Designing a minibinder against a DUF5615 domain-containing protein

Target sequence: MRVLLDENLDWRLARYFDDDCQVETVNRQRWKGKRNGELLELAAATFDVLVTMDKGFEYQQNISKYAIGVVIISTGKNRNNRLEHIQPAMLEVNQVIKDVQPGQVIRVNADVAKP

Starting binder sequence: MDEFIDQIVQVFAEALRGVDLGEARRALRRAPRETIEAEAPLQDFGVQAIQIAKRLAKKYGRSQASFDRQVDSFIEFMEPAIAEAERERRRRNQ

Predicted structure:
């Protein structure tokens, strides 16, 4: 499973992906700053799943055309991307990554994931 | 750079026991070069170092528990380097 980790996620999350995940970052691909459609087009060639906190992917027109799944990790209104808020969701993220289909967007709510 | 890579190999020494150290050093050395060329932050190299060490440990049948403990040590090793890199970047941008 080739997983692209978006730039707004804490790098320490990499350890929580299952052993069959090959994790790369948007920054190392030189795709920093790409618009969502451009990112999906580039990433679909080599990645199976994009993991992000950018809810804008839910509104991406023609998302079903891209051969890549998107997993959005969301937090509550008073939360941020700190590891302690996201880490509990990683069990569900690892399950969702296995189920997400090309062109699909799935949201994982970190607020309901408890240690 | 070679000293930095050697320190990382030592951090993962138990997970990499029985691994050819030349192979480990070559794999780990390539990731910093790619990170620098992409102008990515130092923590993005941290992602690759964990993935490389995990892949090598699995290839040689090492236990996951040993690897997890050494990831803790690696994060502790990297945090001051990341903090220093962040201070330097902010200083240059002022």
């Amino acid at each position: 499973m080739r997983v692209l980790l978006d730039e707004n996620l804490d790098w320490r999350l990499a350890r929580y992906f299952d052993d069959d995940c090959q994790v790369e970052t948007v920054n190392r691909q030189r795709w920093k700053g790409k618009r969502n459609g451009e990112l999906l087009e580039l990433a679909a060639a080599t990645f199976d799943v994009l993991v992000t906190m950018d809810k804008g992917f839910e509104y991406q027109q023609n998302i079903s055309k891209y051969a890549i799944g998107v997993v959005i990790i969301s937090t509550g209104k008073n939360r941020n991307n700190r590891l302690e808020h996201i880490q509990p969701a990683m069990l569900e993220v690892n399950q969702v990554i296995k189920d997400v289909q090309p062109g699909q967007v799935i949201r994982v709510n970190a607020d309901v994931a408890k240690p | 750079m070679d000293e930095f890579i050697d320190q990382i190999v030592q951090v993962f020494a138990e997970a990499l026991r029985g691994v050819d150290l030349g192979e480990a050093r070559r794999a780990l050395r390539r990731a910093p070069r790619e990170t620098i060329e992409a102008e990515a932050p130092l923590q993005d190299f941290g992602v690759q170092a964990i993935q490389i060490a995990k892949r090598l440990a699995k290839k040689y049948g090492r236990s996951q528990a040993s690897f997890d403990r050494q990831v803790d040590s690696f994060i502790e090793f990297m945090e001051p380097a990341i903090a220093e890199a962040e201070r330097e970047r902010r200083r240059r941008n002022q």

All structures and binding outcomes described here were predicted by computer rather than measured.

1. The first mutant changed binder lysine 54 to methionine in helix 3 and glutamine 64 to arginine in helix 4. Lys54 had hydrogen-bonded to the backbone of target Phe17, while Gln64 had no steady partner on the target. The pair was expected to enhance affinity and became the running best. Met54 lay against target Arg15 and Asp19, Arg64 bonded to the backbone of that same arginine, and binder Gln48 gained a hydrogen bond to target Arg28. Either mutation could have supplied the benefit.

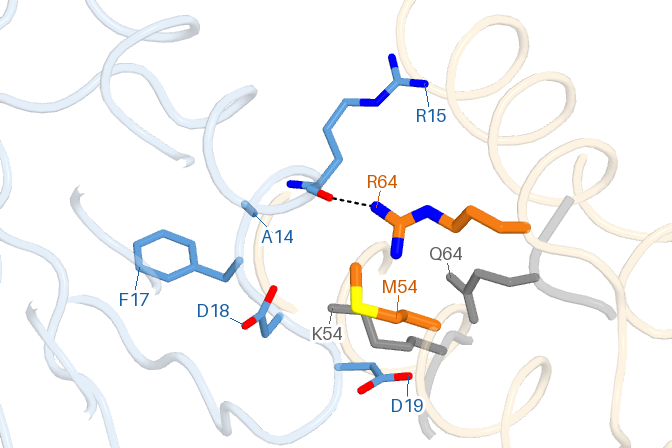
Lysine 54 to methionine and glutamine 64 to arginine, with old side chains in gray, new ones in orange, and target residues including Arg15, Phe17 and Asp19 in blue. Each close-up shows one of several predicted models, with close polar atoms joined by dashes; the text goes by what most predictions agree on, which may be fewer bonds.

2. In binder helix 2, alanine 27 was changed to glycine and proline 32 to alanine. Neither had steadily touched the target. A large enhancement of affinity was expected, and both mutations were carried forward. The new residues also stayed off the target, and binder Gln48 lost its bond to target Arg28, so the contacts did not explain the gain. Removing a proline may have steadied the helix, although that mutation was not tested alone.

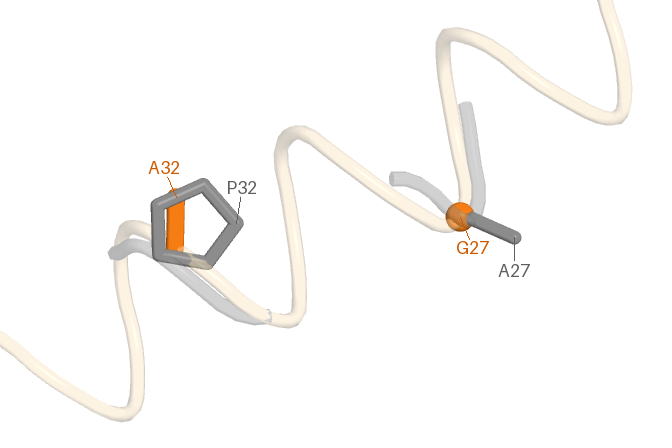
Alanine 27 to glycine and proline 32 to alanine in the binder.

3. This mutant took isoleucine 50 to valine and glutamine 51 to tryptophan in binder helix 3. Ile50 had touched target Trp11 and Ala14, and Gln51 had rested on target Val23 and bonded to its backbone. The mutations were expected to reduce affinity and were dropped. Val50 kept its neighbors and added target Arg15, while Trp51 shifted to target Gln22 and the backbone of Cys21. Binder Arg64 and Asp68 lost hydrogen bonds to target Arg15, perhaps because the altered bulk displaced helix 4.

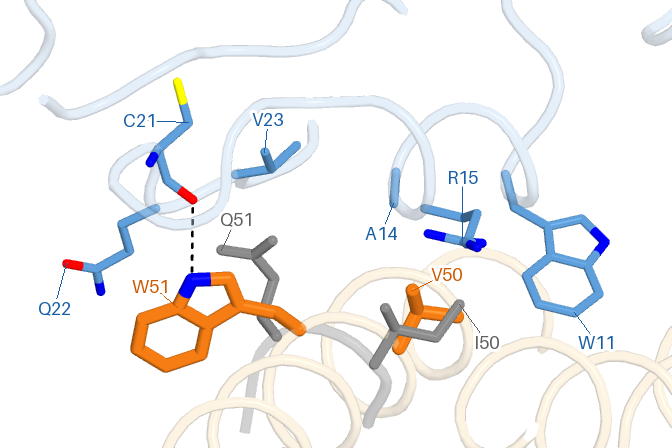
Isoleucine 50 to valine and glutamine 51 to tryptophan, near target Trp11, Ala14, Cys21, Gln22 and Val23.

4. Binder glutamate 37 went to aspartate in helix 2, and proline 41 to alanine in the following loop. Glu37 had made a backbone hydrogen bond to target Arg30, and Pro41 had leaned on target Asn27. Predicted affinity was sharply reduced, so the running best stood. Neither replacement held a target contact, and binder Ala31, Thr35 and Ala38 let go of target Arg28. The original residues may have helped position the end of helix 2.

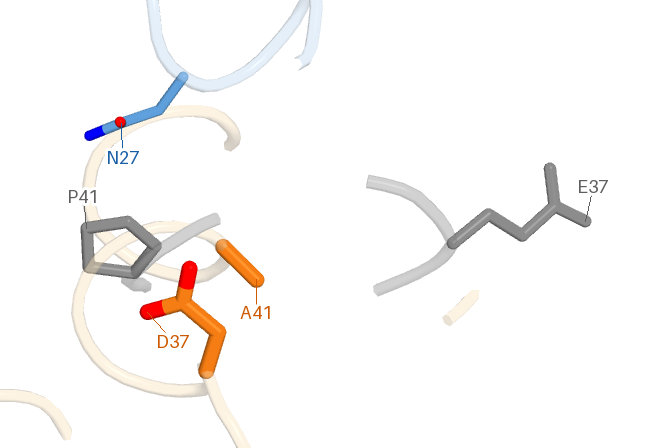
Glutamate 37 to aspartate and proline 41 to alanine, with target Asn27.

5. A single mutation changed aspartate 6 to glutamate in binder helix 1, at a position with no lasting target contact. It was expected to enhance affinity and joined the running best. Glu6 likewise stayed clear of the target. Elsewhere, binder Asp44 settled against target Asn27 and binder Asp68 formed a salt bridge with target Arg15, although binder Arg64 also came close to that positive charge. The benefit was presumably indirect, possibly because glutamate suits helices better than aspartate does.

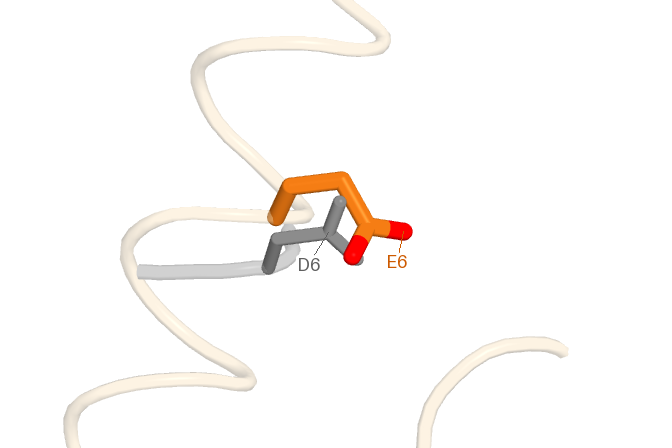
Aspartate 6 to glutamate in the binder.

6. The mutations were valine 11 to isoleucine in binder helix 1 and valine 19 to alanine in a loop. Neither valine had a regular target partner. The mutant was expected to reduce affinity and was set aside. Its new side chains made no steady contact either, but binder Arg64 and Asp68 lost hydrogen bonds to target Arg15. Altered packing within the binder may have reached helix 4.

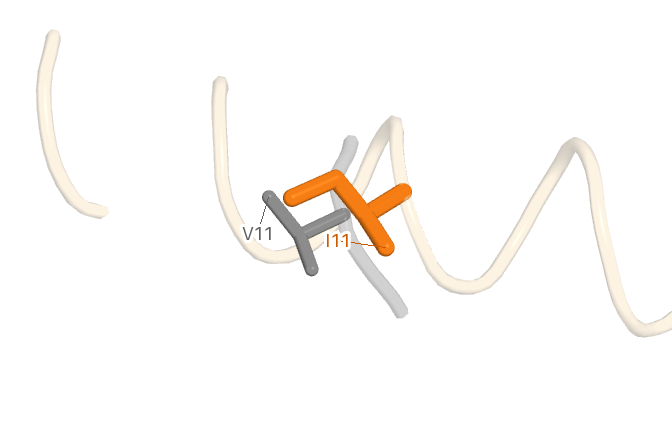
Valine 11 to isoleucine in the binder.

7. Valine 19 to alanine was then paired with glutamine 70 to aspartate in binder helix 4, another position outside the interface. Affinity was expected to stay about the same, and the running best was retained. Neither new residue engaged the target. Binder Ala19 thus seemed tolerable, which made Ile11 the likelier cause of the previous loss without proving it.

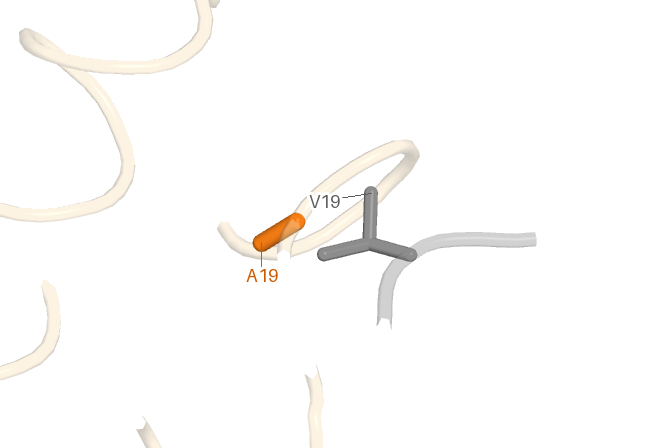
Valine 19 to alanine in the binder.

8. Glutamate 14 went to aspartate in binder helix 1, and glutamate 76 to proline in helix 4. Neither glutamate had consistently reached the target. Together the mutations were expected to reduce affinity greatly and were not kept. The replacements also lacked target partners, while binder Asp68 lost its backbone bond to target Arg15. Proline has no amide hydrogen for helical bonding, so it may have distorted helix 4.

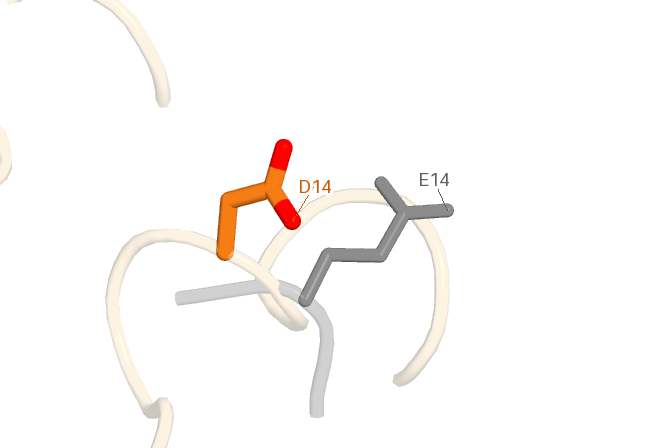
Glutamate 14 to aspartate in the binder.

9. This mutant changed binder alanine 31 to leucine in helix 2 and glutamine 48 to lysine in helix 3. The Ala31 backbone had bonded to target Arg28, and Gln48 had touched that arginine while bonding to the backbone of target Val23. A large reduction in affinity was expected, and the mutant was discarded. Lys48 traded its contacts for a salt bridge with target Glu24, and binder positions 31, 34, 35 and 38 lost their interactions with target Arg28. The new charge pair apparently could not make up for that.

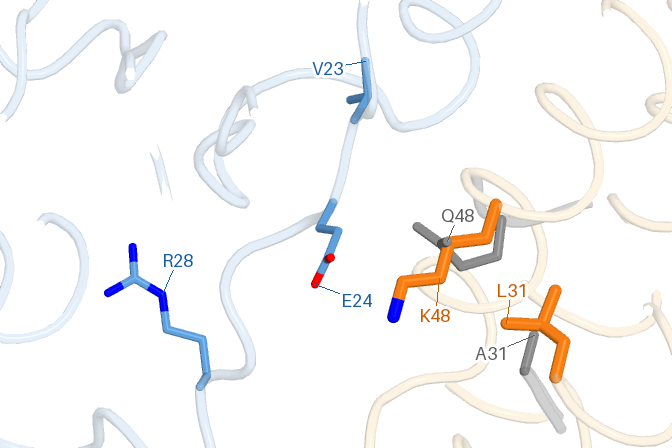
Alanine 31 to leucine and glutamine 48 to lysine, with target Val23, Glu24 and Arg28.

10. Binder glutamine 43 was mutated to glutamate in helix 3, and isoleucine 75 to aspartate in helix 4. Both had lain against target Trp11, and Ile75 also against target Arg12. The pair was expected to reduce affinity strongly and was rejected. Glu43 still touched the tryptophan, but Asp75 left it and formed a salt bridge with target Arg15. Losing nonpolar cover on the aromatic ring, or placing charges beside it, probably outweighed that bridge.

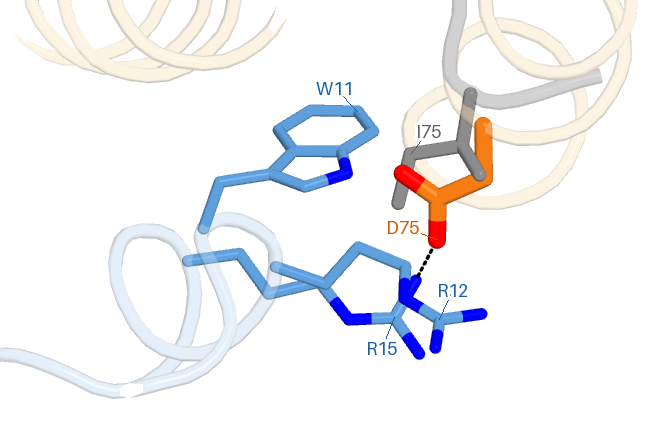
Isoleucine 75 to aspartate, with target Trp11, Arg12 and Arg15.

11. Next came glutamate 37 to tyrosine in binder helix 2 and methionine 78 to leucine in helix 4. Glu37 had bonded through its backbone to target Arg30, and Met78 had touched target Trp11. Expected affinity was much reduced, leaving the running best in place. Leu78 kept the tryptophan contact, but Tyr37 found no partner and helix 2 loosened from target Arg28. The resemblance to mutant 4 implicated position 37, though neither mutant isolated it.

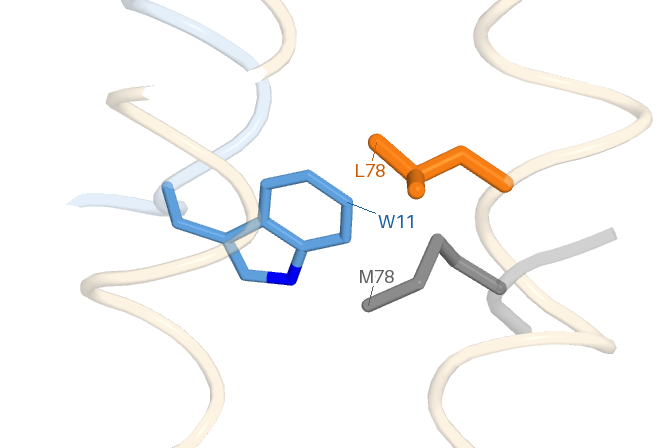
Methionine 78 to leucine, with target Trp11.

12. Binder lysine 58 went to arginine in helix 3, and valine 71 to tryptophan in helix 4. Lys58 had rested on target Asp19, and Val71 on target Arg15. These mutations were expected to reduce affinity markedly and were dropped. Arg58 bonded to the backbone of target Asp19, and Trp71 spanned target Arg12 and Arg15, but binder Asp68 lost its backbone bond to the latter. The large ring may have crowded a site better sized for valine.

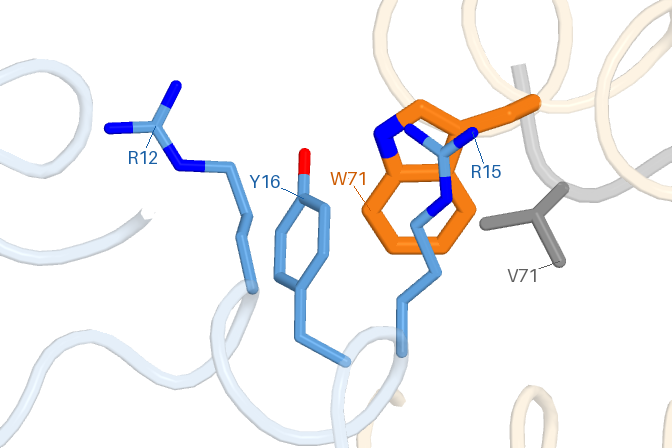
Valine 71 to tryptophan, with target Arg12, Arg15 and Tyr16.

13. The mutant combined glutamate 34 to tryptophan in binder helix 2 with alanine 40 to glutamine in the adjoining loop. Glu34 had formed a salt bridge with target Arg28, near the like charge of target Glu24, and Ala40 had nestled against target Asn27 and Arg28. A steep reduction in affinity was predicted, so neither mutation was kept. Trp34 touched the arginine but could not pair with its charge, and Gln40 only grazed the target. Binder Ala31, Thr35 and Ala38 also lost that arginine, suggesting that lost charge or added bulk had unseated helix 2.

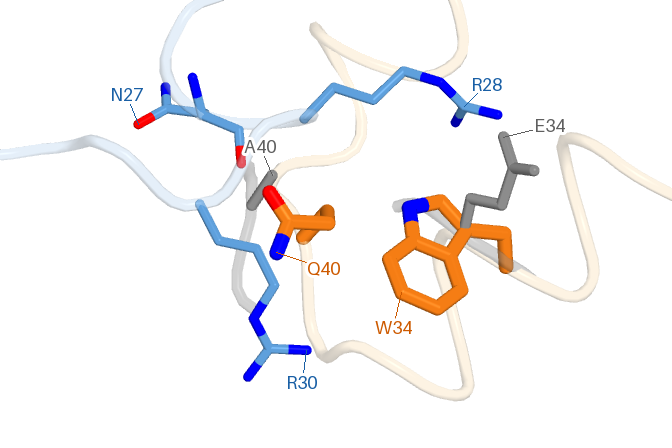
Glutamate 34 to tryptophan and alanine 40 to glutamine, with target Asn27, Arg28 and Arg30.

14. Binder aspartate 44 was changed to asparagine in helix 3, and isoleucine 75 to glutamate in helix 4. Asp44 had hydrogen-bonded to target Thr25 and Asn27 and touched Arg28, while Ile75 had covered target Trp11 and Arg12. The pair was expected to reduce affinity greatly and was set aside. Asn44 merely touched target Thr25, and helix 2 lost its polar bonds to target Arg28. Glu75 kept the isoleucine's neighbors and added a salt bridge to target Arg15. The network around position 44 may have needed a negative charge, though an acid at 75 could also have been costly.

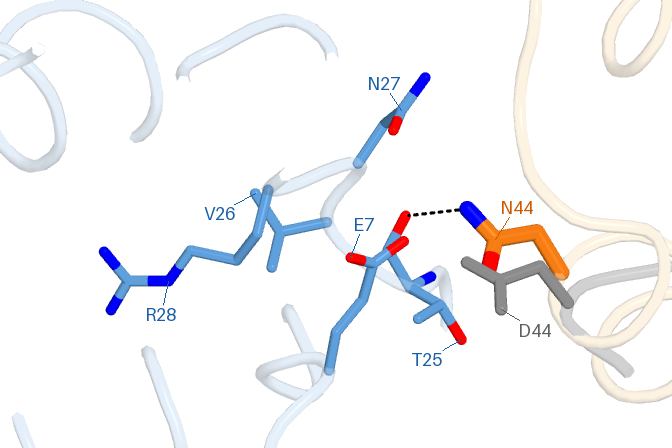
Aspartate 44 to asparagine, near target Thr25, Asn27 and Arg28.

15. This mutant returned binder methionine 54 to lysine and changed valine 71 to alanine. Both had touched target Arg15, and Met54 also target Asp19. The mutant was expected to reduce affinity, and the running best held. Lys54 regained its bond to the backbone of target Phe17, and Ala71 still reached target Arg15. Thinner nonpolar packing around that arginine was a plausible cause.

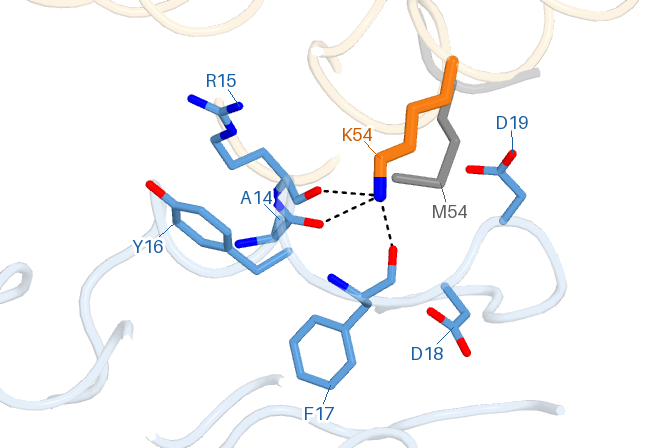
Methionine 54 to lysine, near target Arg15, Phe17 and Asp19.

16. Glutamate 76 to proline was tested alone, at the site in binder helix 4 that had no steady target contact. It was expected to reduce affinity sharply and was not adopted. Pro76 stayed off the target, but binder Arg64 and Asp68 lost hydrogen bonds to target Arg15, and binder Ile75 and Glu79 picked up new contacts, consistent with a distorted helix. The proline was therefore enough to account for a loss like that of mutant 8.

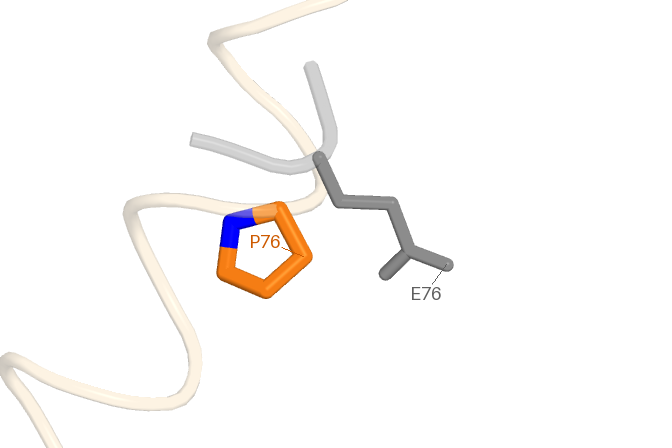
Glutamate 76 to proline in the binder.

17. Alanine 40 to phenylalanine in the binder loop accompanied methionine 54 to lysine in helix 3. Ala40 had sat against target Asn27 and Arg28, and Met54 against target Arg15 and Asp19. A large reduction in affinity was expected, and the mutant was discarded. Phe40 extended to target Arg30, and Lys54 bonded to the target backbone at Phe17, Asp18 and Cys21. However, binder Ala38 left target Arg28, and binder Gln48 lost its bond to target Val23. Bulk at position 40 may have pried this region apart, though the lysine could have shared the blame.

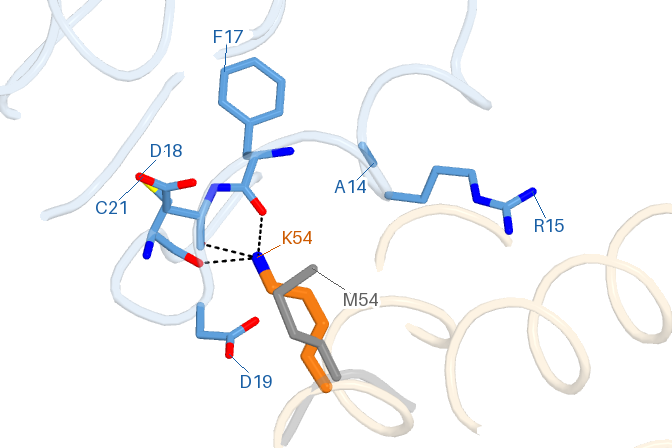
Methionine 54 to lysine, near target Phe17, Asp18, Asp19 and Cys21.

The best design overall was mutant 5, which was expected to enhance affinity greatly over the start. It carried aspartate 6 to glutamate, alanine 27 to glycine, proline 32 to alanine, lysine 54 to methionine and glutamine 64 to arginine.

Final binder sequence: MDEFIEQIVQVFAEALRGVDLGEARRGLRRAARETIEAEAPLQDFGVQAIQIAMRLAKKYGRSRASFDRQVDSFIEFMEPAIAEAERERRRRNQ

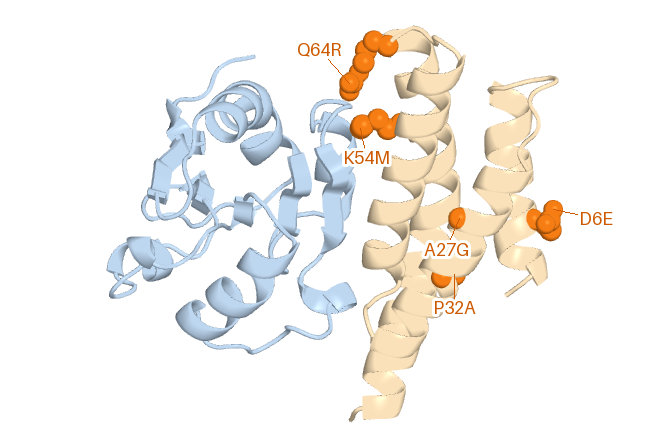
The final complex, with the target in pale blue, the binder in pale orange and side chains that differ from the start as orange spheres.

The predictions favored a binder that surrounded target Trp11 with nonpolar side chains, supplied by Val47, Ile50, Phe74, Ile75, Met78 and Ile82. Target Arg15 was best served by moderately sized nonpolar residues, binder Met54 and Val71, alongside the acids Asp68 and Asp72, with binder Arg64 bonding to its backbone. Binder Glu79 paired with target Arg12. The target strand called for hydrogen bonds, from binder Gln48 and Gln51 to target Val23 and from binder Asp44 to target Thr25 and nearby Asn27. Around target Arg28, the favored binder kept an acid at 34, bonds from Ala31 and Thr35, small side chains at 38 and 40, and the neighboring Glu37 and Pro41.

The predictions most clearly disfavored proline at binder position 76. Paired mutations also argued against bulk at 40, 51 or 71, acids at 75, and new salt bridges gained at the expense of the hold on target Arg28. Mutations away from the interface moved predicted affinity in both directions, suggesting that well-formed helices mattered alongside the contacts they carried.